A helical minibinder against a bacterial Cdc6 C-terminal domain-containing protein

A phenylalanine on a short strand marked the site on this bacterial Cdc6 C-terminal domain-containing protein, with a second phenylalanine, a proline and several lysines around it. The starting binder had 63 residues in two helices. All structures and changes in binding came from computation, and none was checked by experiment.

Target sequence: MNKNLITFENKIIKVLLKNVYKKIDVEITYQFVNPYQLITKELKILKNSKHEISSSDLRNLNYYSLRKKGILLINNLVNIDRKYFNKKSNNISYLSIPEKNLENKIKKRQIKTRSILLAAYAYLYINYQLKSGNNYSLYLSKRLNYSENYIKSLTKELFKESYLIKNVDGVPGGVISTKTIKIINSQKFQQIL

Starting binder: SLDETLKELAEISEELFYDQVGLKVLLYIVGDDNKEINEAYAIVKKAGDAVNDEMDKVIEEMQ

Folding the sequences together gives this model.
């Protein structure tokens, strides 16, 4: 009986994901930067057999997918939705907004209000940092059908207009602001989901 | 200023949020029917909601 799948101490939350691939357990350590953004501090891999961890094992562990599973478990278990997230069809915690829906709305130019567009882009930027590797502008330009120069311009605007906060130790990609979260929780934003 | 007020309220709201997470995780560990921990959670959540409501008023005034 594995009762301790989640622990929490001093803004650090640890999640144990059992048997994610052929007797491999993964423990993910997250740290809250703020109530709306977690960063990953540690990934611990344990193989419950006499065989060593192989390169094949590592290739079959998708970091982004495991990270999302851990965040979903946190959201479901501790039920930390704030009142603004509790709309019926969009009972979405701070890290589970449907990224593909936002992506498609931006790609199809269906977001007409600048603040809604910037908040949506800020959310995607933060969450895609882990997927984009060293070249976020190329990655996001392809997914959103923008030029790389426009993506760079859009990103500069996020920091200039305080949709993201920069120069936070340990978070080089920036921190999502309270301004952005209030827009994401607004009725206008929820209508585009 | 309103900017400084918002920052102070945000800091208070964040600490109340972390207390709520801690109490929820504690309920997971000891049993979600623990009376004293559920009562503590309700008090902290009510305080957090009140702080967040005040933040909303400050944000509205800044417009």
């Amino acid at each position: 009986m594995n009762k301790n799948l989640i622990t929490f101490e001093n803004k650090i939350i640890k999640v144990l994901l059992k048997n994610v691939y052929k007797k491999i357990d993964v423990e993910i350590t997250y740290q809250f930067v703020n109530p709306y953004q977690l960063i990953t501090k540690e990934l611990k891999i344990l193989k419950n057999s006499k065989h060593e961890i192989s390169s094949s094992d590592l290739r079959n562990l998708n970091y982004y997918s495991l990270r999302k599973k851990g965040i979903l478990l946190i959201n479901n278990l501790v039920n930390i939705d704030r009142k603004y997230f509790n709309k019926k069809s969009n009972n979405i915690s701070y890290l589970s907004i449907p990224e593909k829906n936002l992506e498609n709305k931006i790609k199809k130019r269906q977001i007409k209000t600048r603040s809604i567009l910037l908040a949506a882009y800020a959310y995607l930027y933060i969450n895609y940092q882990l997927k984009s590797g060293n070249n976020y502008s190329l990655y996001l330009s392809k997914r959103l059908n923008y030029s790389e120069n426009y993506i760079k311009s859009l990103t500069k605007e996020l920091f200039k207009e305080s949709y993201l906060i920069k120069n936070v130790d340990g978070v080089p990609g920036g921190v999502i602001s309270t301004k952005t979260i209030k827009i994401i929780n607004s009725q206008k934003f929820q209508q585009i989901l | 200023s309103l900017d400084e007020t918002l920052k102070e309220l945000a800091e208070i709201s964040e600490e109340l949020f972390y207390d709520q997470v801690g109490l929820k995780v504690l309920l997971y560990i000891v049993g979600d029917d623990n009376k004293e921990i559920n009562e503590a959670y309700a008090i902290v959540k009510k305080a957090g909601d009140a702080v967040n409501d005040e933040m909303d008023k400050v944000i509205e005034e800044m417009q």

Each design was compared with its parent, the best binder up to that point.

Under Tyr18Arg+Tyr28Leu, the predicted interface became far weaker, and no reliable bound pose emerged. In the parent, Tyr18 lay against target Lys11 and Phe32, while Tyr28 hydrogen-bonded to the backbone of target Lys3 and Leu5 and touched Lys3, Asn4 and Leu77. Arginine may have been repelled by the lysine, and leucine has no hydroxyl, but the two effects could not be separated.

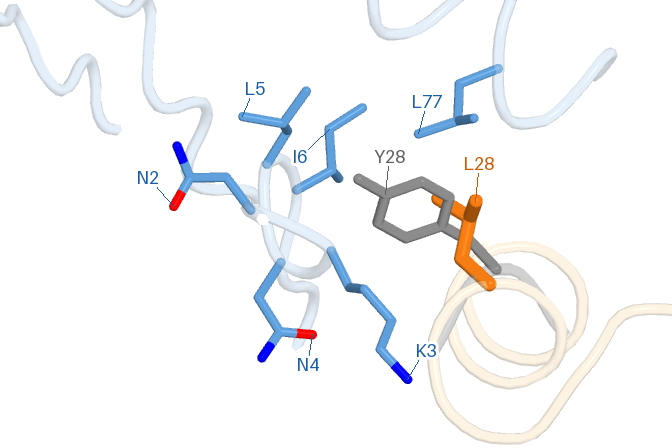
Tyr28Leu overlaid on the parent's pose near target Lys3, Leu5 and Leu77, with the old side chain gray, the new one orange and target residues blue. Each close-up shows one of several predicted models, with close polar atoms joined by dashes; the text counts only contacts that most of the models share.

The Tyr18Ala variant was a far weaker predicted binder than the parent and could not be placed with confidence. A methyl group presumably could not cover target Phe32 and the hydrocarbon stem of Lys11 as the ring had.

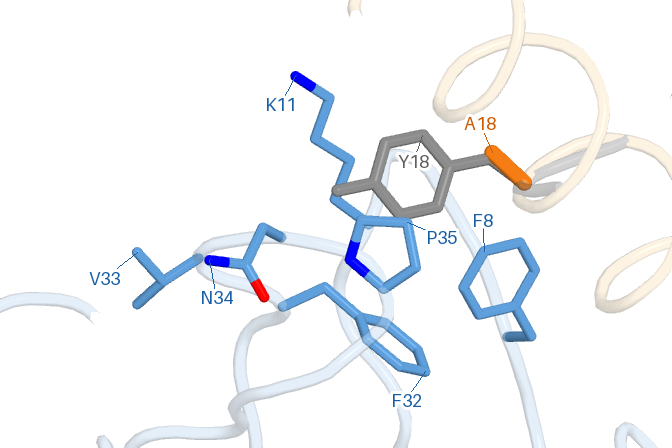
Tyr18Ala overlaid on the parent's pose beside target Lys11 and Phe32.

Val21Ile+Asp53Glu was predicted to bind about as strongly as the parent. Isoleucine kept target Phe8 and Ile80 and exchanged Phe32 for Val78, staying in nonpolar company. On the second helix, Glu53 did not retain the salt bridge from Asp53 to target Lys83.

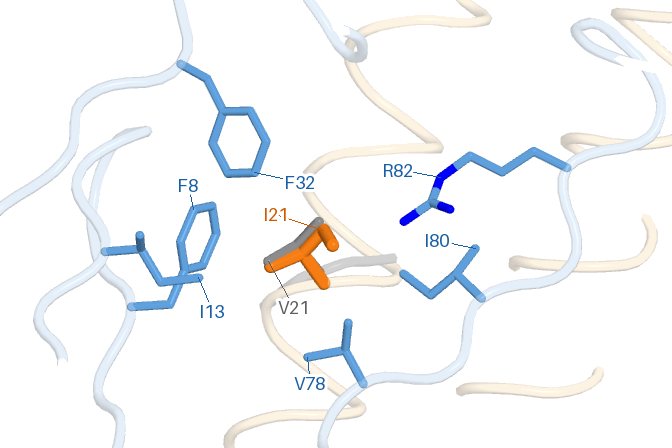
Val21Ile among target Phe8, Phe32, Val78 and Ile80.

Glu14Gln+Ile59Met left the modelled interface neither stronger nor weaker. Glutamine rested on target Pro35 as glutamate had, a contact that needs no charge. Met59 only grazed target Lys182, against which isoleucine had packed.

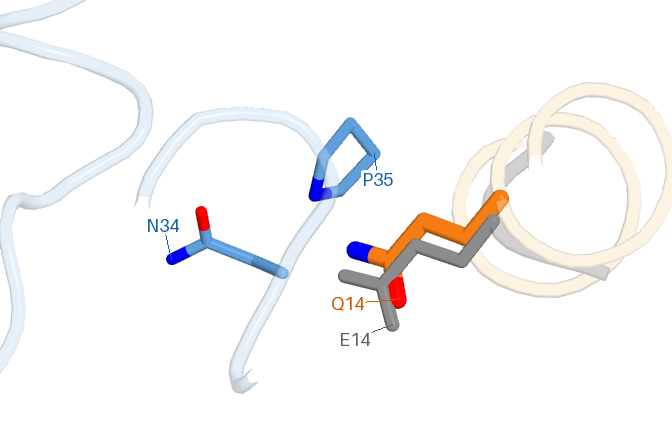
Glu14Gln beside target Asn34 and Pro35.

The Asp53Ser variant was computed to be roughly equivalent to the parent. Serine lost the salt bridge to target Lys83 and found no lasting partner, suggesting that the bridge contributed little.

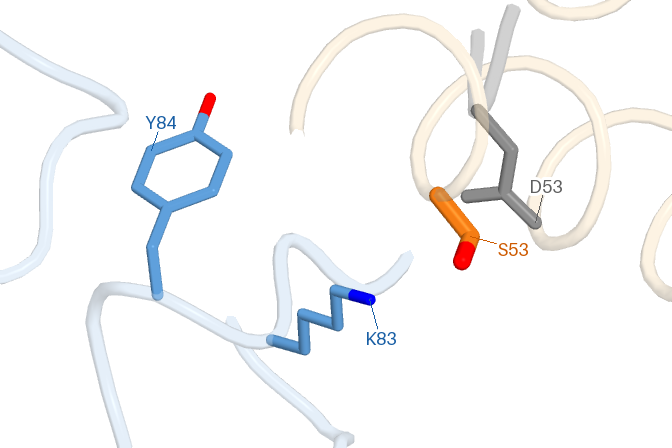
Asp53Ser near target Lys83 and Tyr84.

Asp53Ala was also expected to bind about as well as the parent. With no polar group left to reach target Lys83, it supported the same reading. Salt bridges open to water often gain little over the separately hydrated charges.

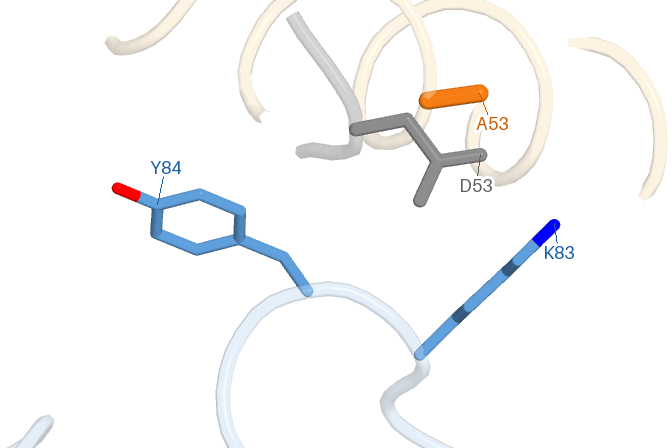
Asp53Ala near target Lys83 and Tyr84.

With Tyr18Trp+Asp56Trp, the predicted interface weakened greatly, leaving no dependable pose. Tyr18 had covered target Lys11 and Phe32, and Asp56 had packed against and hydrogen-bonded to target Tyr84. Either bulky indole might have disturbed the fit.

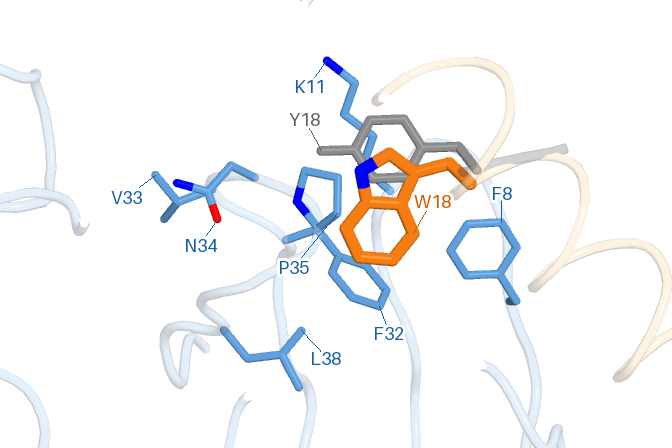
Tyr18Trp overlaid on the parent's pose near target Lys11, Phe32 and Pro35.

The Tyr28Asp+Asn52Asp variant was a stronger predicted binder and became the parent. Asp28 gave up the tyrosine's backbone hydrogen bonds and kept only target Leu77. Asn52 had merely brushed target Arg82, Tyr84 and Lys182, whereas Asp52 formed salt bridges with both basic residues and packed on the tyrosine. Binder Phe17 also reached target Phe85, and Tyr18 reached Pro35. An acid between positive charges was a plausible source of the gain, though neither substitution was tested alone.

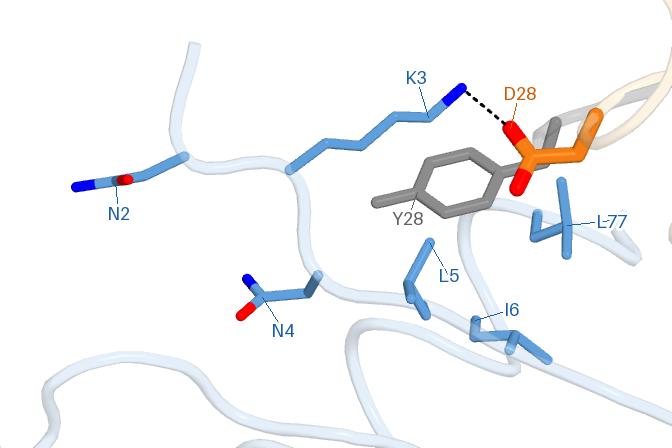
Tyr28Asp near target Lys3, Asn4, Leu5 and Leu77.

Ala10Thr bound about as strongly as this parent in the prediction. Both side chains sat against target Thr178, and the added methyl and hydroxyl found no new partner.

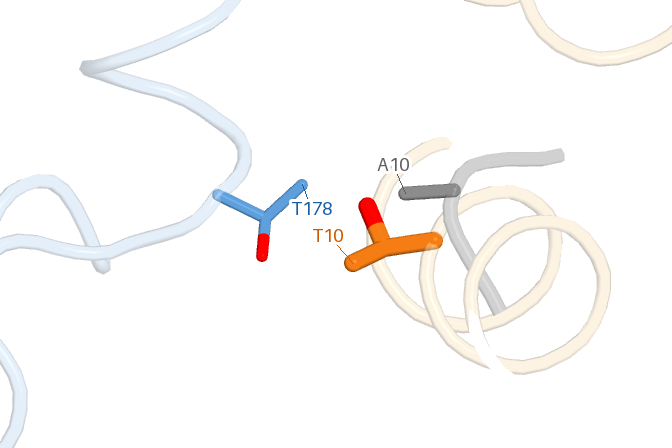
Ala10Thr against target Thr178.

Under Tyr41Leu+Met55Gln, the computed interface became far weaker and the pose uncertain. On the second helix, Tyr41 had packed on target Ile80 and hydrogen-bonded to Asp81, while Met55 lay along Lys182. Leucine cannot make that bond, and glutamine is a more polar partner for a lysine stem, so either could have been responsible.

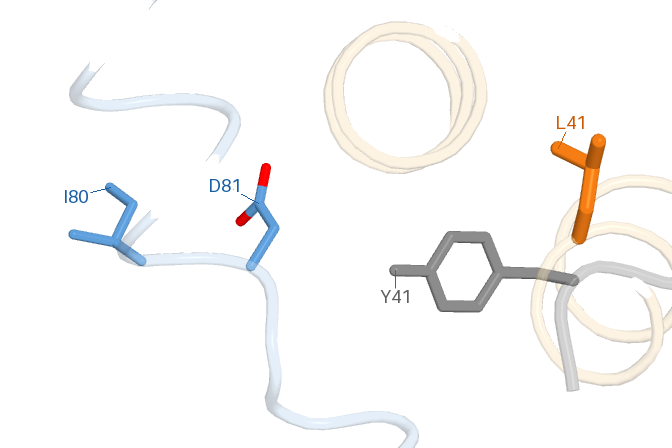
Tyr41Leu beside target Ile80 and Asp81.

Tyr18Trp on its own gave a predicted binder equivalent to the parent. The indole kept target Lys11, Phe32 and Pro35 and traded Phe8 for Asn34. The pose shifted, bringing binder Asp3 to target Tyr163 and Lys179 while breaking the bonds from binder Ser13 to Arg82 and Glu15 to Lys11. Another aromatic ring thus seemed acceptable, which cast suspicion on Asp56Trp in the earlier pair, although that design had a different parent.

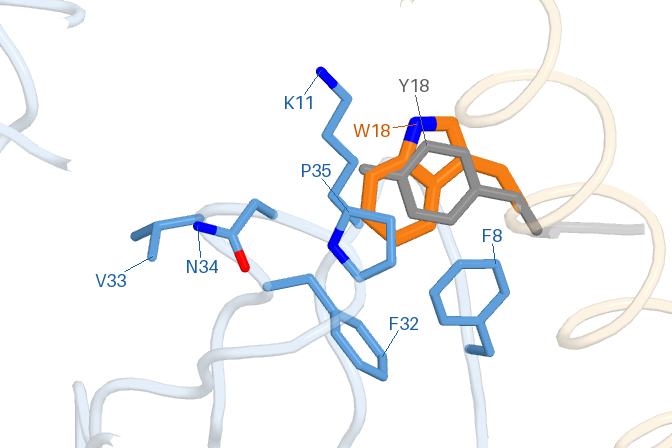
Tyr18Trp among target Lys11, Phe32, Asn34 and Pro35.

Glu14Leu was predicted to bind far more weakly and yielded no trustworthy pose. In this parent, Glu14 packed on target Pro35 and hydrogen-bonded to Thr178. Since glutamine had been tolerated earlier, the likely loss was a long side chain with a polar tip, more than the charge itself.

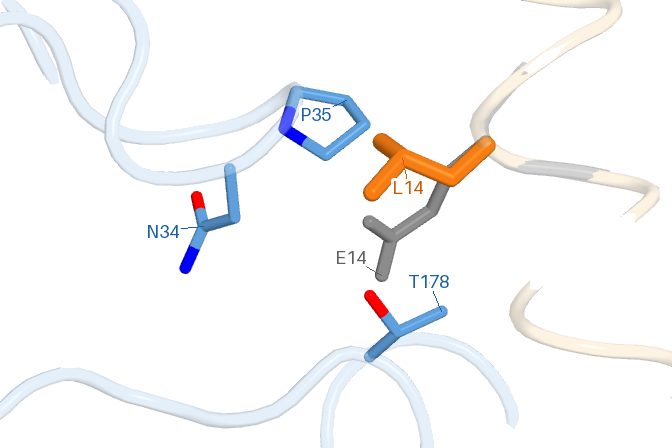
Glu14Leu overlaid on the parent's pose near target Pro35 and Thr178.

Gln63Pro strengthened the modelled interface and was carried forward. At the binder's C-terminus, glutamine had skimmed target Ser115 and Lys188, and proline only skimmed Thr113, so local contacts did not explain the gain. Elsewhere, binder Asp3 gained a hydrogen bond to target Tyr163 and a salt bridge to Lys179, and Leu6 met Ile183, while binder Ser13 and Glu15 lost their bonds to Arg82 and Lys11.

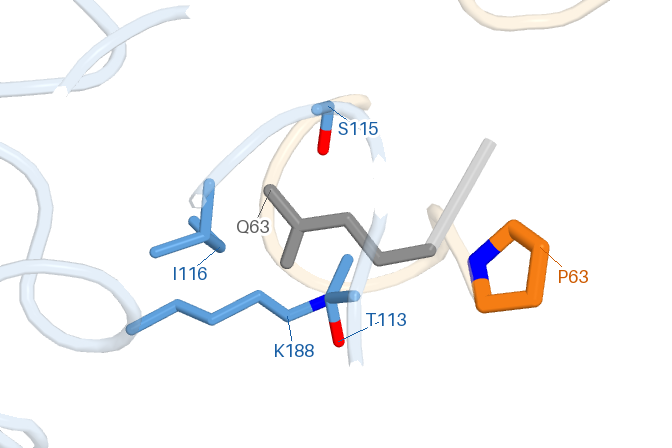
Gln63Pro near target Thr113, Ser115 and Lys188.

The Val21Glu+Glu60Asp variant was a far weaker predicted binder, without a convincing pose. Val21 had nestled among target Phe8, Phe32 and Val78, where burying a carboxylate should be costly. Glu60 had bonded to target Lys188 through its backbone, which aspartate could in principle still do. Position 21 was therefore the likelier cause, though it was not isolated.

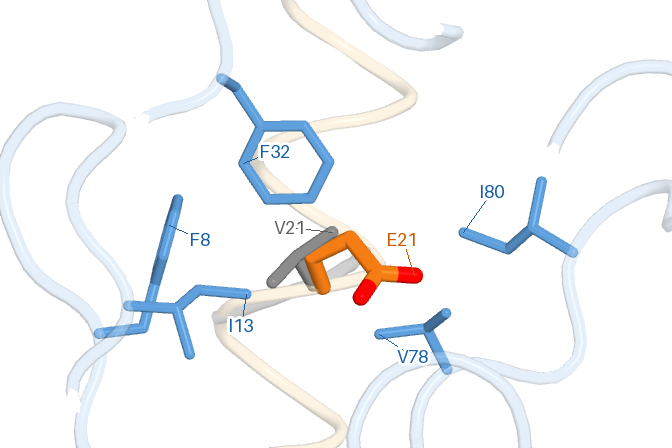
Val21Glu overlaid on the parent's pose among target Phe8, Phe32 and Val78.

Val25Leu was computed to bind more weakly than the parent. Valine had packed on target Ile6, Thr7 and Phe8; leucine lost Thr7 and reached Leu77 and Val78, while binder Val21 lost Phe32. The longer side chain may have eased the helix off the aromatic patch.

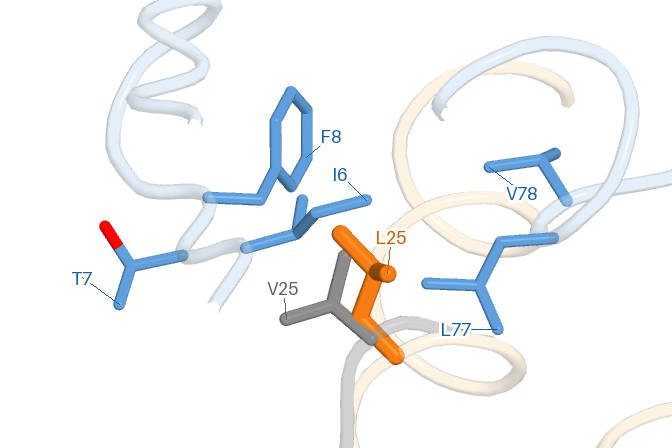
Val25Leu among target Ile6, Phe8, Leu77 and Val78.

Under Ser13Tyr+Ile29Glu, the predicted interface became stronger, and this design became the parent. Neither original side chain had a persistent contact. Tyr13 now lay on target Pro35, a common pairing of aromatic ring and proline, while Glu29 only grazed target Asn4. Binder Asp52 also gained salt bridges to target Lys83 and Lys182. The tyrosine offered the more direct explanation, but the pair was only tested together.

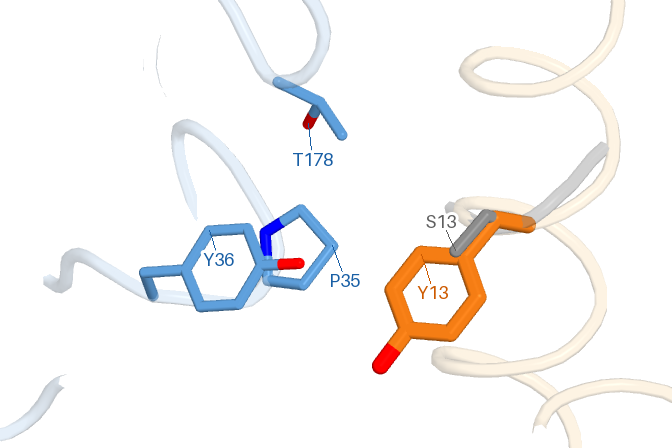
Ser13Tyr near target Pro35, Tyr36 and Thr178.

The Lys7Glu+Glu14Asn variant was expected to be a far weaker binder than the parent. Lys7 had packed on target Ser162, whereas Glu7 scarcely reached Thr178. Asn14 kept target Pro35 but lost the packing and hydrogen bond with Thr178, and binder Asp3 lost Tyr163 and Lys179. Asparagine may have been too short, although the charge reversal at position 7 could also have dislodged this end of the helix.

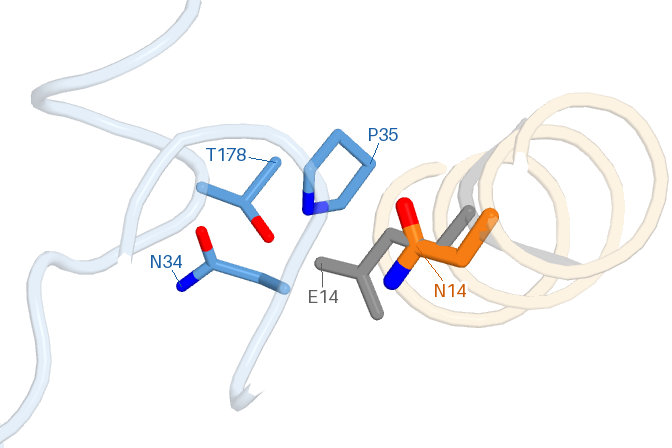
Glu14Asn near target Asn34, Pro35 and Thr178.

Phe17Leu bound more weakly than the parent in the prediction. Phenylalanine had spanned target Phe32, Pro35 and Ile80, while leucine touched only Pro35 and Tyr36, and binder Tyr13 came off Pro35. The ring's breadth appeared to matter beyond its hydrophobicity.

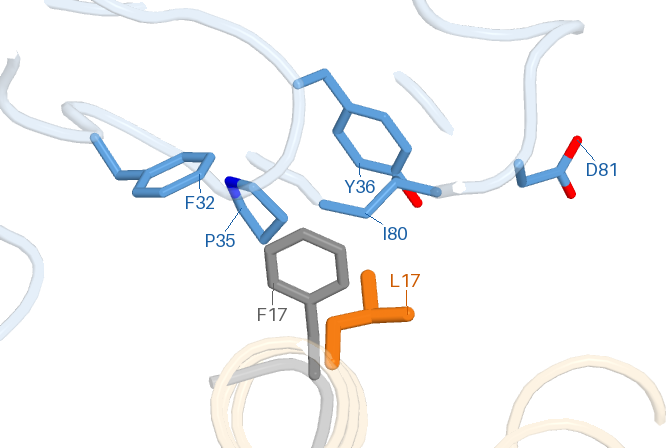
Phe17Leu among target Phe32, Pro35, Tyr36 and Ile80.

The best design overall carried Ser13Tyr+Tyr28Asp+Ile29Glu+Asn52Asp+Gln63Pro. It had a confidently modelled interface and was predicted to bind far more strongly than the starting binder.

Final binder: SLDETLKELAEIYEELFYDQVGLKVLLDEVGDDNKEINEAYAIVKKAGDAVDDEMDKVIEEMP

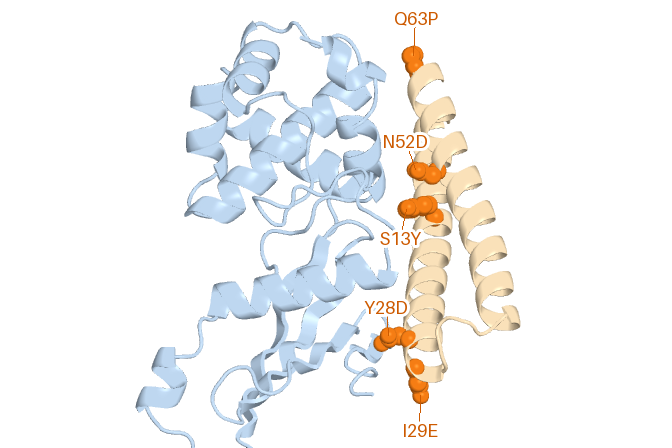
The final complex, with the target pale blue, the binder pale orange and side chains that differ from the start as orange spheres.

The predictions favored a first helix that covered the target's nonpolar patch of Ile6, Phe8, Phe32, Pro35, Val78 and Ile80. On the binder, that meant phenylalanine at 17, tyrosine or tryptophan at 18, valine or isoleucine at 21 and valine at 25. Position 14 suited a long polar side chain near target Pro35 and Thr178. Tyrosine at 13 and aspartate at 52, the latter facing target Lys83 and Lys182, each belonged to a favorable pair, and proline at 63 helped for unclear reasons. Binder Asp3 held target Tyr163 and Lys179 despite lying near Glu161, while Met55, Asp56 and Ile59 gathered around target Lys182. Position 53 was permissive, position 10 accepted threonine, and position 28 did not require its tyrosine.

The clearest things to avoid in the predictions were alanine at 18 and leucine at 14, 17 or 25. Evidence from paired substitutions also argued, less firmly, against charge at 21, arginine at 18, tryptophan at 56, and changing Lys7 with Glu14 or Tyr41 with Met55.